Client: What is the target, and where is its binding site?

Consultant: It is an IS200/IS605 family transposase from Bacillaceae, possibly just one domain of it. The site is a helical surface mixing charged and hydrophobic side chains.

Client: Here is the target sequence: MSEYNRNRHARYKLTYHLVVVTKYRKKCISQNMMKRLKEITDSLFEKWNCQVIEMNGEEDHIHILFDAPPQINLVNTINSYKTVTSRYIRKEFSQELSRFYWKPYF

The starting binder is this nanobody: QVKLEESGGGLVQAGGSLRLSCAASGSVDNLFIMGWFRQAPGKEREFVADILLELGKTYYADSVKGRFTIYRDNYKNTVYLQMNSLKPEDTAVYYCNADDDEELEDYWGQGTQVTVSS

Co-folded model of the target and the binder:
Amino acid sequence: MSEYNRNRHARYKLTYHLVVVTKYRKKCISQNMMKRLKEITDSLFEKWNCQVIEMNGEEDHIHILFDAPPQINLVNTINSYKTVTSRYIRKEFSQELSRFYWKPYF
Amino acid sequence: QVKLEESGGGLVQAGGSLRLSCAASGSVDNLFIMGWFRQAPGKEREFVADILLELGKTYYADSVKGRFTIYRDNYKNTVYLQMNSLKPEDTAVYYCNADDDEELEDYWGQGTQVTVSS
Repeated sequence: MSEYNRNRHARYKLTYHLVVVTKYRKKCISQNMMKRLKEITDSLFEKWNCQVIEMNGEEDHIHILFDAPPQINLVNTINSYKTVTSRYIRKEFSQELSRFYWKPYF
Repeated sequence: QVKLEESGGGLVQAGGSLRLSCAASGSVDNLFIMGWFRQAPGKEREFVADILLELGKTYYADSVKGRFTIYRDNYKNTVYLQMNSLKPEDTAVYYCNADDDEELEDYWGQGTQVTVSS
């Protein structure tokens, strides 16, 4: 947790660290893919009233540090995040990913 | 439910231009990304371009970069694909696609034919 965050009305946001790995830990995340992942992540978390504090990663995983309201349904939010990012990364980078997967994974 | 309706396809000579439109209707408030895919006969559907509706960030397939431009209207319910410097290999059915932040499935239009003659 890199920063303290509290709501002014005696409420607060909780800070989470999400690690997402590629299917089978394949080293398939390129620099362009990471940049696009960041854009998609920022867009999704903004719609969910979350704030991305930090996002980075390597070729086979990403780390996302984010603040979320305490009422968040974290399981559903993470599932939606994985589903939507996987769907769009597979669509946008299908040819690049085919070198690592013979099925449409990510 | 979201419905997507494409328009603007047609026949054009190589080097020409077309603009495709995709209008989204229904439960559109949760859409976060819209884009275009295409499928030529006997080939798999391939990505062309998309746009993140809130941030306006675009992404393009290498094969169309510099020739195609995707953009949206001010209300994010309609996206356009401006296709310039068209080549015969751009001939395909173009499909609009949209995704929301809560559904497990995305949405597809019926497609519009683009034919580029040499």

Consultant: Numbering runs sequentially along each chain, with no antibody scheme. One target stretch, R36 to W48, includes the acidic E39, D42 and E46; the other, N79 to F93, includes V84, R87, Y88 and K91. All structures and binding outcomes here are computed predictions, not assay results. Each mutant is compared with the template, the best design so far.

Client: What does D29W+A98F+D106L do to the binder?

Consultant: D29 in CDR1 grazes target K47. In CDR3, A98 grazes target Y88 and D106 forms a salt bridge with target K91. The mutant is predicted to bind more weakly and has no reliable pose. Added bulk or the missing salt bridge could be responsible.

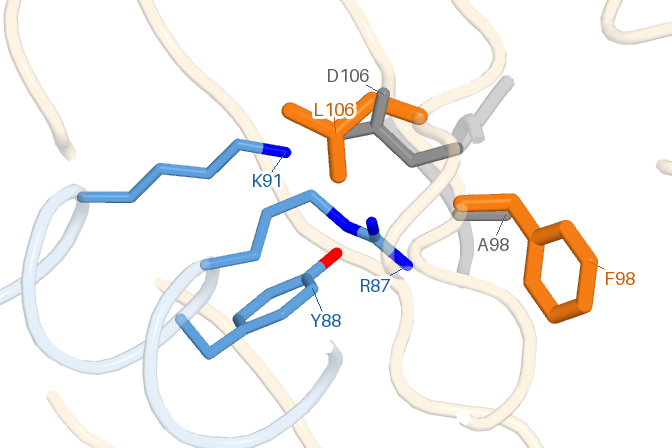
D106L and A98F overlaid on the template's pose near target R87, Y88 and K91, with old side chains gray, new ones orange and target residues blue. These views use one predicted model apiece and draw its polar contacts as dashes; the text follows the consensus of the predictions, so the two can differ.

Client: How about F32L+D99N?

Consultant: F32 in CDR1 rests against target I40, L44, K47 and V84, while D99 in CDR3 pairs with target R87 and lies against Y88. Predicted affinity falls. The model cannot place this mutant confidently, and neither edit can be singled out.

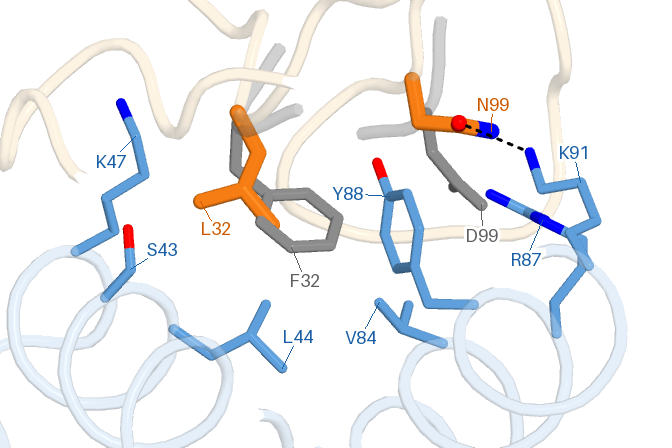
F32L and D99N near target L44, K47, V84, R87 and Y88.

Client: What happens with E54L+L55R+K57N?

Consultant: All are in CDR2. E54 touches target K47 but sits near the like-charged E46, L55 contacts target D42 and S43, and K57 touches target E39. This mutant is predicted to bind far more tightly and becomes the template.

L54 now lies against target E46 and K47, R55 forms salt bridges with target D42 and E46, and N57 still touches E39. Binder N30 also gains a backbone hydrogen bond to target K47. Replacing repulsion with attraction at this acidic patch probably helps, though the edits share the credit.

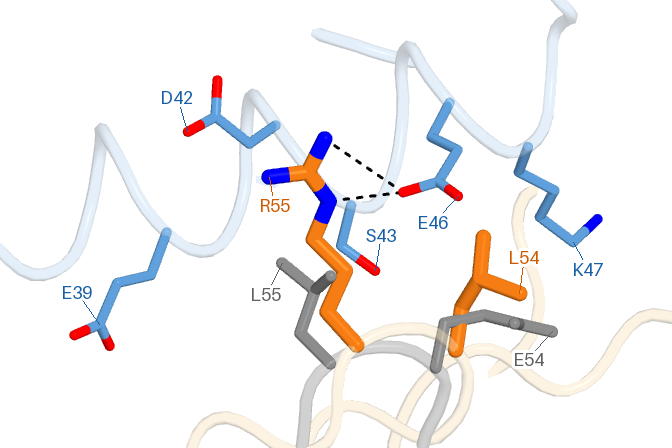
L55R and E54L beside target D42, S43, E46 and K47.

Client: And N30S+L52N?

Consultant: N30 in CDR1 makes that backbone bond to target K47, and L52 in CDR2 sits against target E39, I40 and S43. The mutant scores far below the template, with no dependable pose. A polar amide may be a poor substitute for leucine beside I40, but the serine could contribute too.

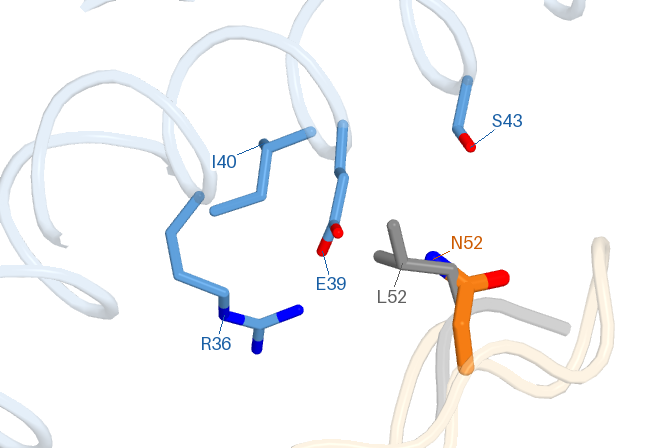
L52N beside target E39, I40 and S43.

Client: What about Y59W+D100N?

Consultant: Y59 in CDR2 leans on target R36, E92 and F93; D100 in CDR3 only brushes target V84 and R87. Predicted affinity falls sharply, and the placement is uncertain. Since Y59 has the more substantial contacts, an ill-fitting larger ring is one possible cause.

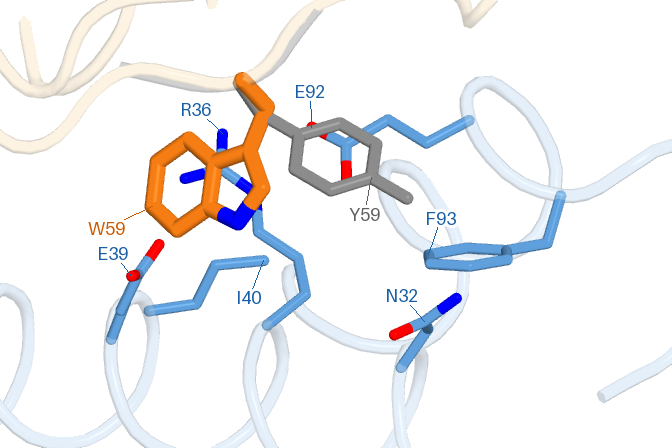
Y59W overlaid on the template's pose near target R36, E92 and F93.

Client: How does R55M+D106W fare?

Consultant: R55 bridges to target D42 and E46, and D106 to target K91. The mutant is predicted to bind far more weakly. No trustworthy pose emerges, but neither new side chain is charged, so losing those ion pairs is a plausible explanation.

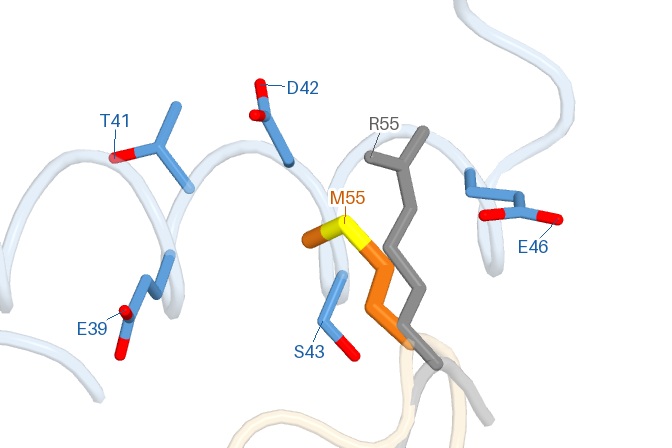
R55M overlaid on the template's pose near target D42, S43 and E46.

Client: What comes of N30D+D50Q+E103Y?

Consultant: N30 has its backbone bond to target K47. D50 in CDR2 pairs with target R36, though close to the acidic E92, and E103 in CDR3 skims target R87. The result scores far below the template.

D30 keeps the backbone bond, Q50 touches target Y88, and Y103 finds no lasting contact. Binder F32 shifts from target K47 toward I40 and S43, and binder D99 gains a salt bridge to target K91. The lost R36 pairing may outweigh any relief near E92, although that edit is not isolated.

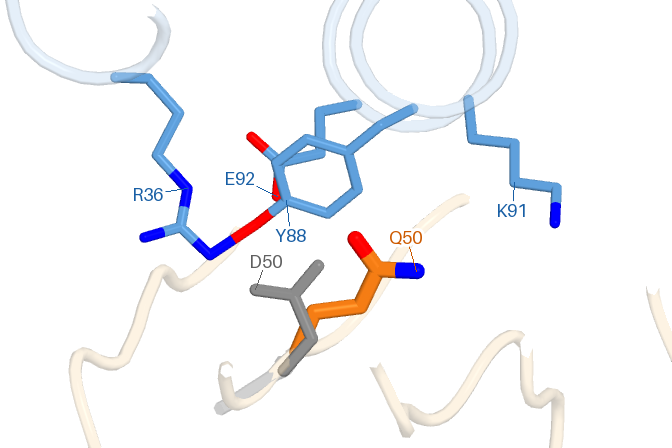
D50Q among target R36, Y88, K91 and E92.

Client: What about F32Y+L54A+D101Q?

Consultant: F32 contacts target L44, K47, V84 and Y88, and L54 covers target E46 and K47. D101 in CDR3 forms a salt bridge with target K47, a hydrogen bond with W48 and a backbone bond with S80. Predicted affinity falls a long way, leaving no convincing pose. A hydroxyl in a greasy spot, a shortened side chain and a lost charge could each be costly.

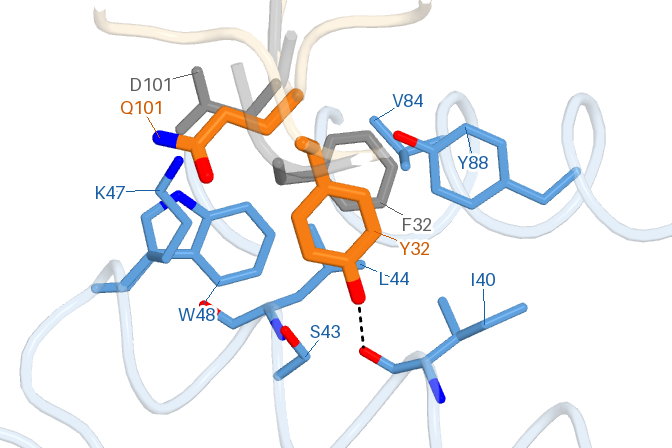
F32Y and D101Q near target L44, K47, W48, V84 and Y88.

Client: And E102F alone?

Consultant: E102 in CDR3 has no persistent contact with the target. The mutant scores about level with the template and is not carried forward. F102 reaches target W48 and S80, and binder L104 picks up target T83, but binder N30 loses its bond to target K47. The gains and the loss may cancel.

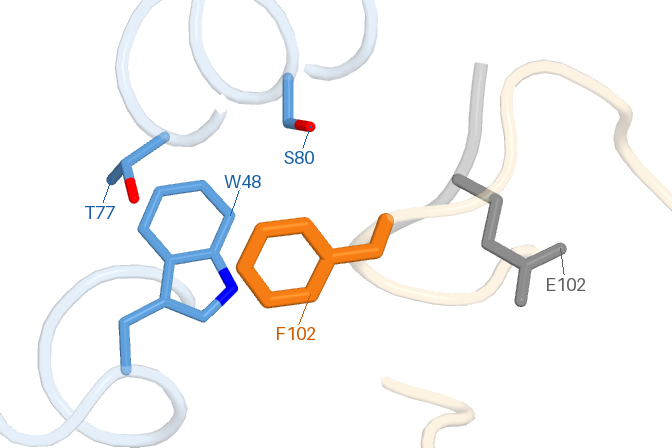
E102F near target W48 and S80.

Client: What does D99L do?

Consultant: D99 lies against target R87 and Y88, making a salt bridge with the arginine. The mutant is predicted to bind more tightly and becomes the template.

L99 nestles against target V84 and Y88. Binder F32 trades target K47 for I40 and S43, and binder L104 gains target S80, while binder L52 and D101 lose some packing. Covering the hydrophobic patch with leucine seems worth more than the salt bridge.

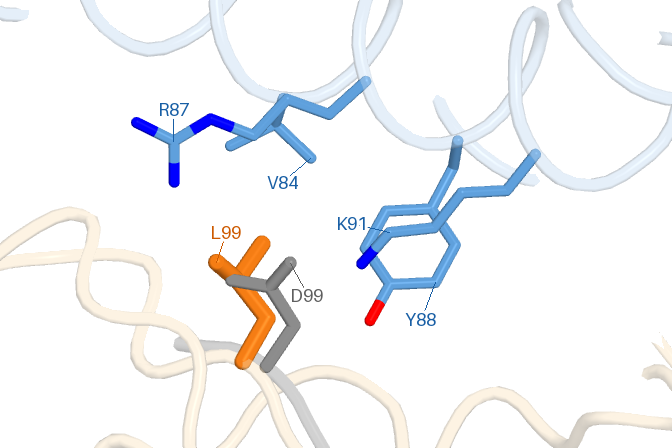
D99L beside target V84, R87 and Y88.

Client: How about D29S+L99I?

Consultant: D29 is just within reach of target K47, and L99 contacts target V84 and Y88. Predicted affinity falls steeply. S29 remains peripheral, while I99 keeps Y88 but loses V84. Hydrogen bonds from binder N30 to target K47 and from binder N97 to target Y88 also disappear. Isoleucine branches nearer the backbone than leucine, which may spoil the fit.

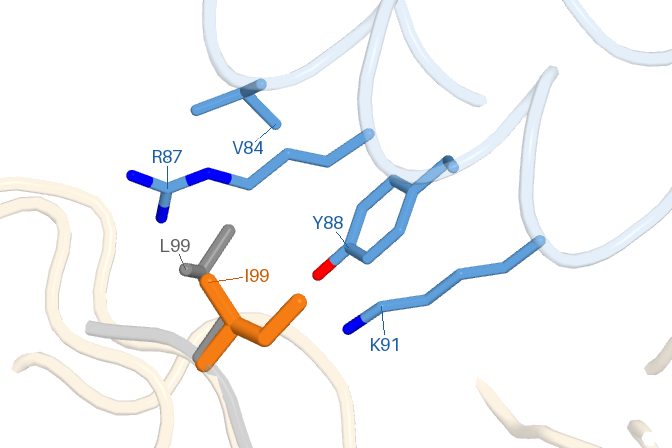
L99I near target V84 and Y88.

Client: What happens with R55D?

Consultant: R55 contacts target D42 and S43, with salt bridges to D42 and E46. This mutant is predicted to bind far more weakly. D55 hardly reaches S43, and binder N57 loses target E39. As a lone edit, it shows that this position matters, most likely because a short acid loses the bridges and is repelled by the acidic patch.

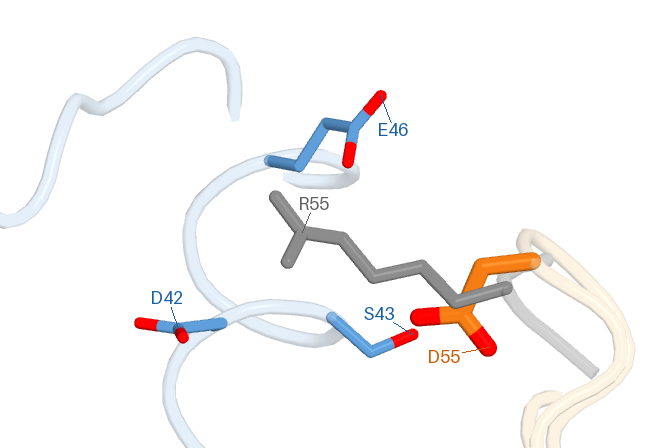
R55D facing target D42, S43 and E46.

Client: And N57H+L104N?

Consultant: N57 touches target E39. L104 in CDR3 rests on target S80 and T83 and makes a backbone hydrogen bond to R87. The pair scores far below the template.

H57 still touches E39, and N104 keeps the backbone bond but loses the packing. Binder N30 and L54 also let go of target K47, and binder R55 of target S43. Losing leucine's nonpolar surface may matter, but the histidine cannot be excluded.

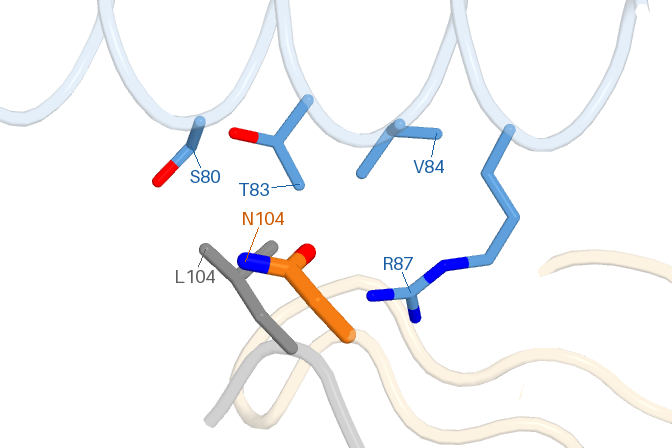
L104N near target S80, T83 and R87.

Client: What about F32I+N97Q?

Consultant: F32 lies against target I40, S43, L44 and V84, and N97 in CDR3 hydrogen-bonds to target Y88 and K91. Predicted affinity is essentially unchanged, so the template stays.

I32 contacts target L44, K47 and V84, and Q97 bonds only to Y88. Binder L52 regains target S43, while binder N30 and D101 lose their hydrogen bond and salt bridge, respectively, to target K47. An aromatic ring at binder position 32 seems dispensable, at least alongside Q97.

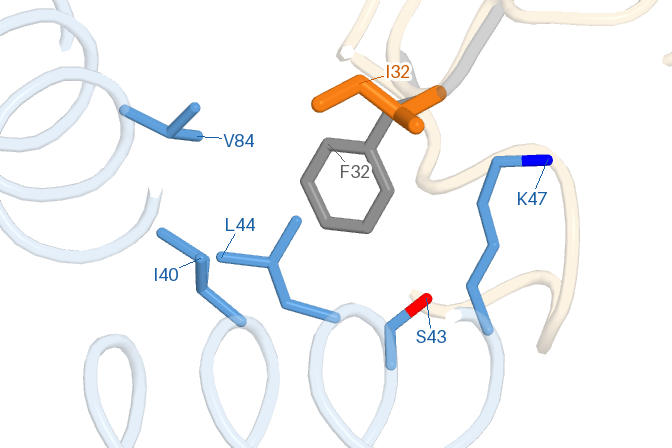
F32I among target I40, S43, L44, K47 and V84.

Client: How does D50K+L104F fare?

Consultant: D50 pairs with target R36 near E92, and L104 contacts target S80 and T83, with its backbone bond to R87. The mutant is predicted to bind far more weakly, without a credible pose. Lysine may be repelled by R36, or phenylalanine may be too bulky.

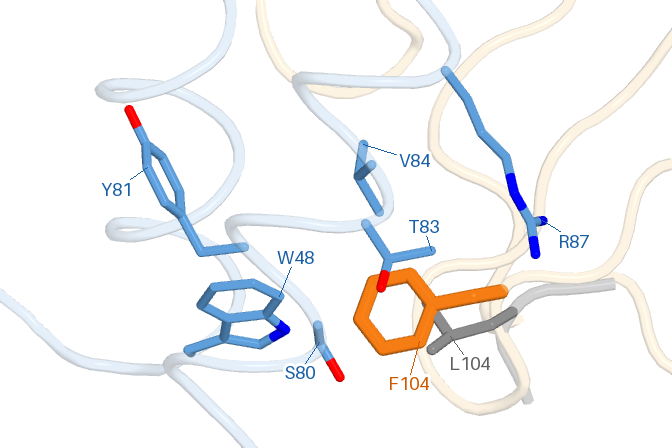
L104F overlaid on the template's pose near target S80, T83 and R87.

Client: What does D29S+N97Q do?

Consultant: D29 grazes target K47, and N97 hydrogen-bonds to target Y88 and K91. Predicted affinity rises, making this the template. S29 still only grazes K47 and Q97 keeps just the Y88 bond, so the contacts do not explain the gain. The result does suggest that L99I caused the earlier drop with D29S.

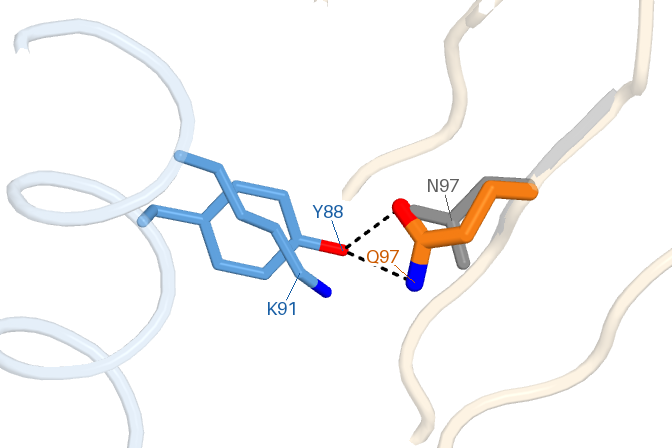
N97Q beside target Y88 and K91.

Client: And F32L+L52Y+L99W?

Consultant: F32 contacts target I40, S43, L44 and V84; L52 touches target E39 and I40; and L99 covers target V84 and Y88. The mutant scores far below the template and cannot be placed reliably. Large rings in place of both leucines may crowd the interface, though F32L could also contribute.

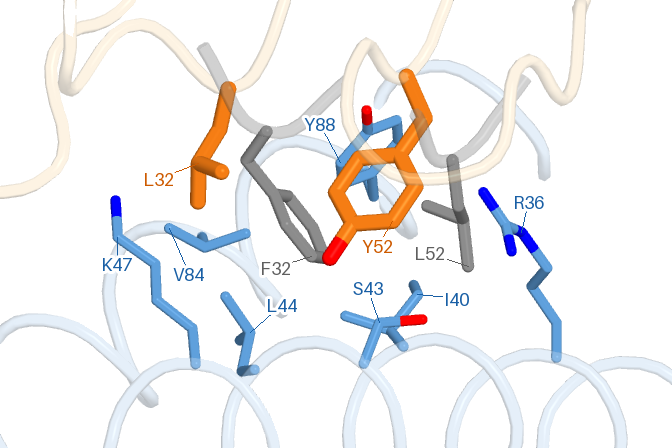
F32L and L52Y near target I40, S43, L44 and V84.

Client: Which design is best overall?

Consultant: The one carrying D29S+E54L+L55R+K57N+N97Q+D99L. It is predicted to bind far more tightly than the starting nanobody, with a confidently modelled interface.

Its sequence is: QVKLEESGGGLVQAGGSLRLSCAASGSVSNLFIMGWFRQAPGKEREFVADILLLRGNTYYADSVKGRFTIYRDNYKNTVYLQMNSLKPEDTAVYYCQALDDEELEDYWGQGTQVTVSS

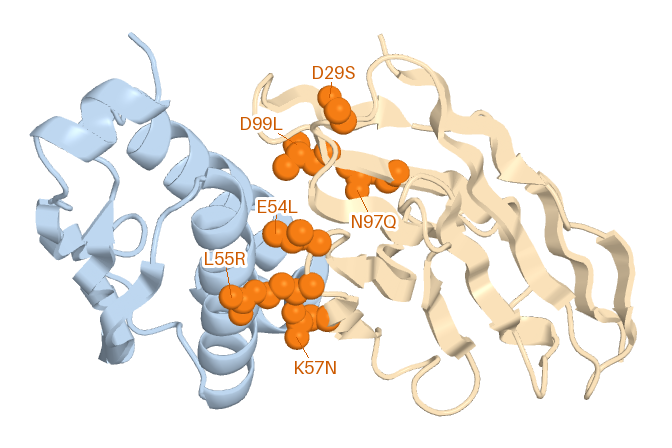
The whole final complex, with the target pale blue, the binder pale orange and side chains that differ from the start as orange spheres.

Client: So what does this target want from a binder?

Consultant: The predictions favor leucine at binder position 99, against target V84 and Y88, and arginine at 55, facing target D42 and E46. Single edits support both choices.

The remaining evidence comes from combined edits and modelled contacts. It favors hydrophobic side chains at binder positions 32, 52, 54 and 104, tyrosine at 59, and an amide at 97 bonding to target Y88. Binder aspartates suit the target's basic residues: D50 with R36, D101 with K47, and D106 with R87 and K91.

The predictions argue against an acid at binder position 55 and, less firmly, against isoleucine at 99, polar or bulkier replacements for the leucines at 52 and 104, and removing those aspartates. Extra contact, as with E102F, need not raise predicted affinity.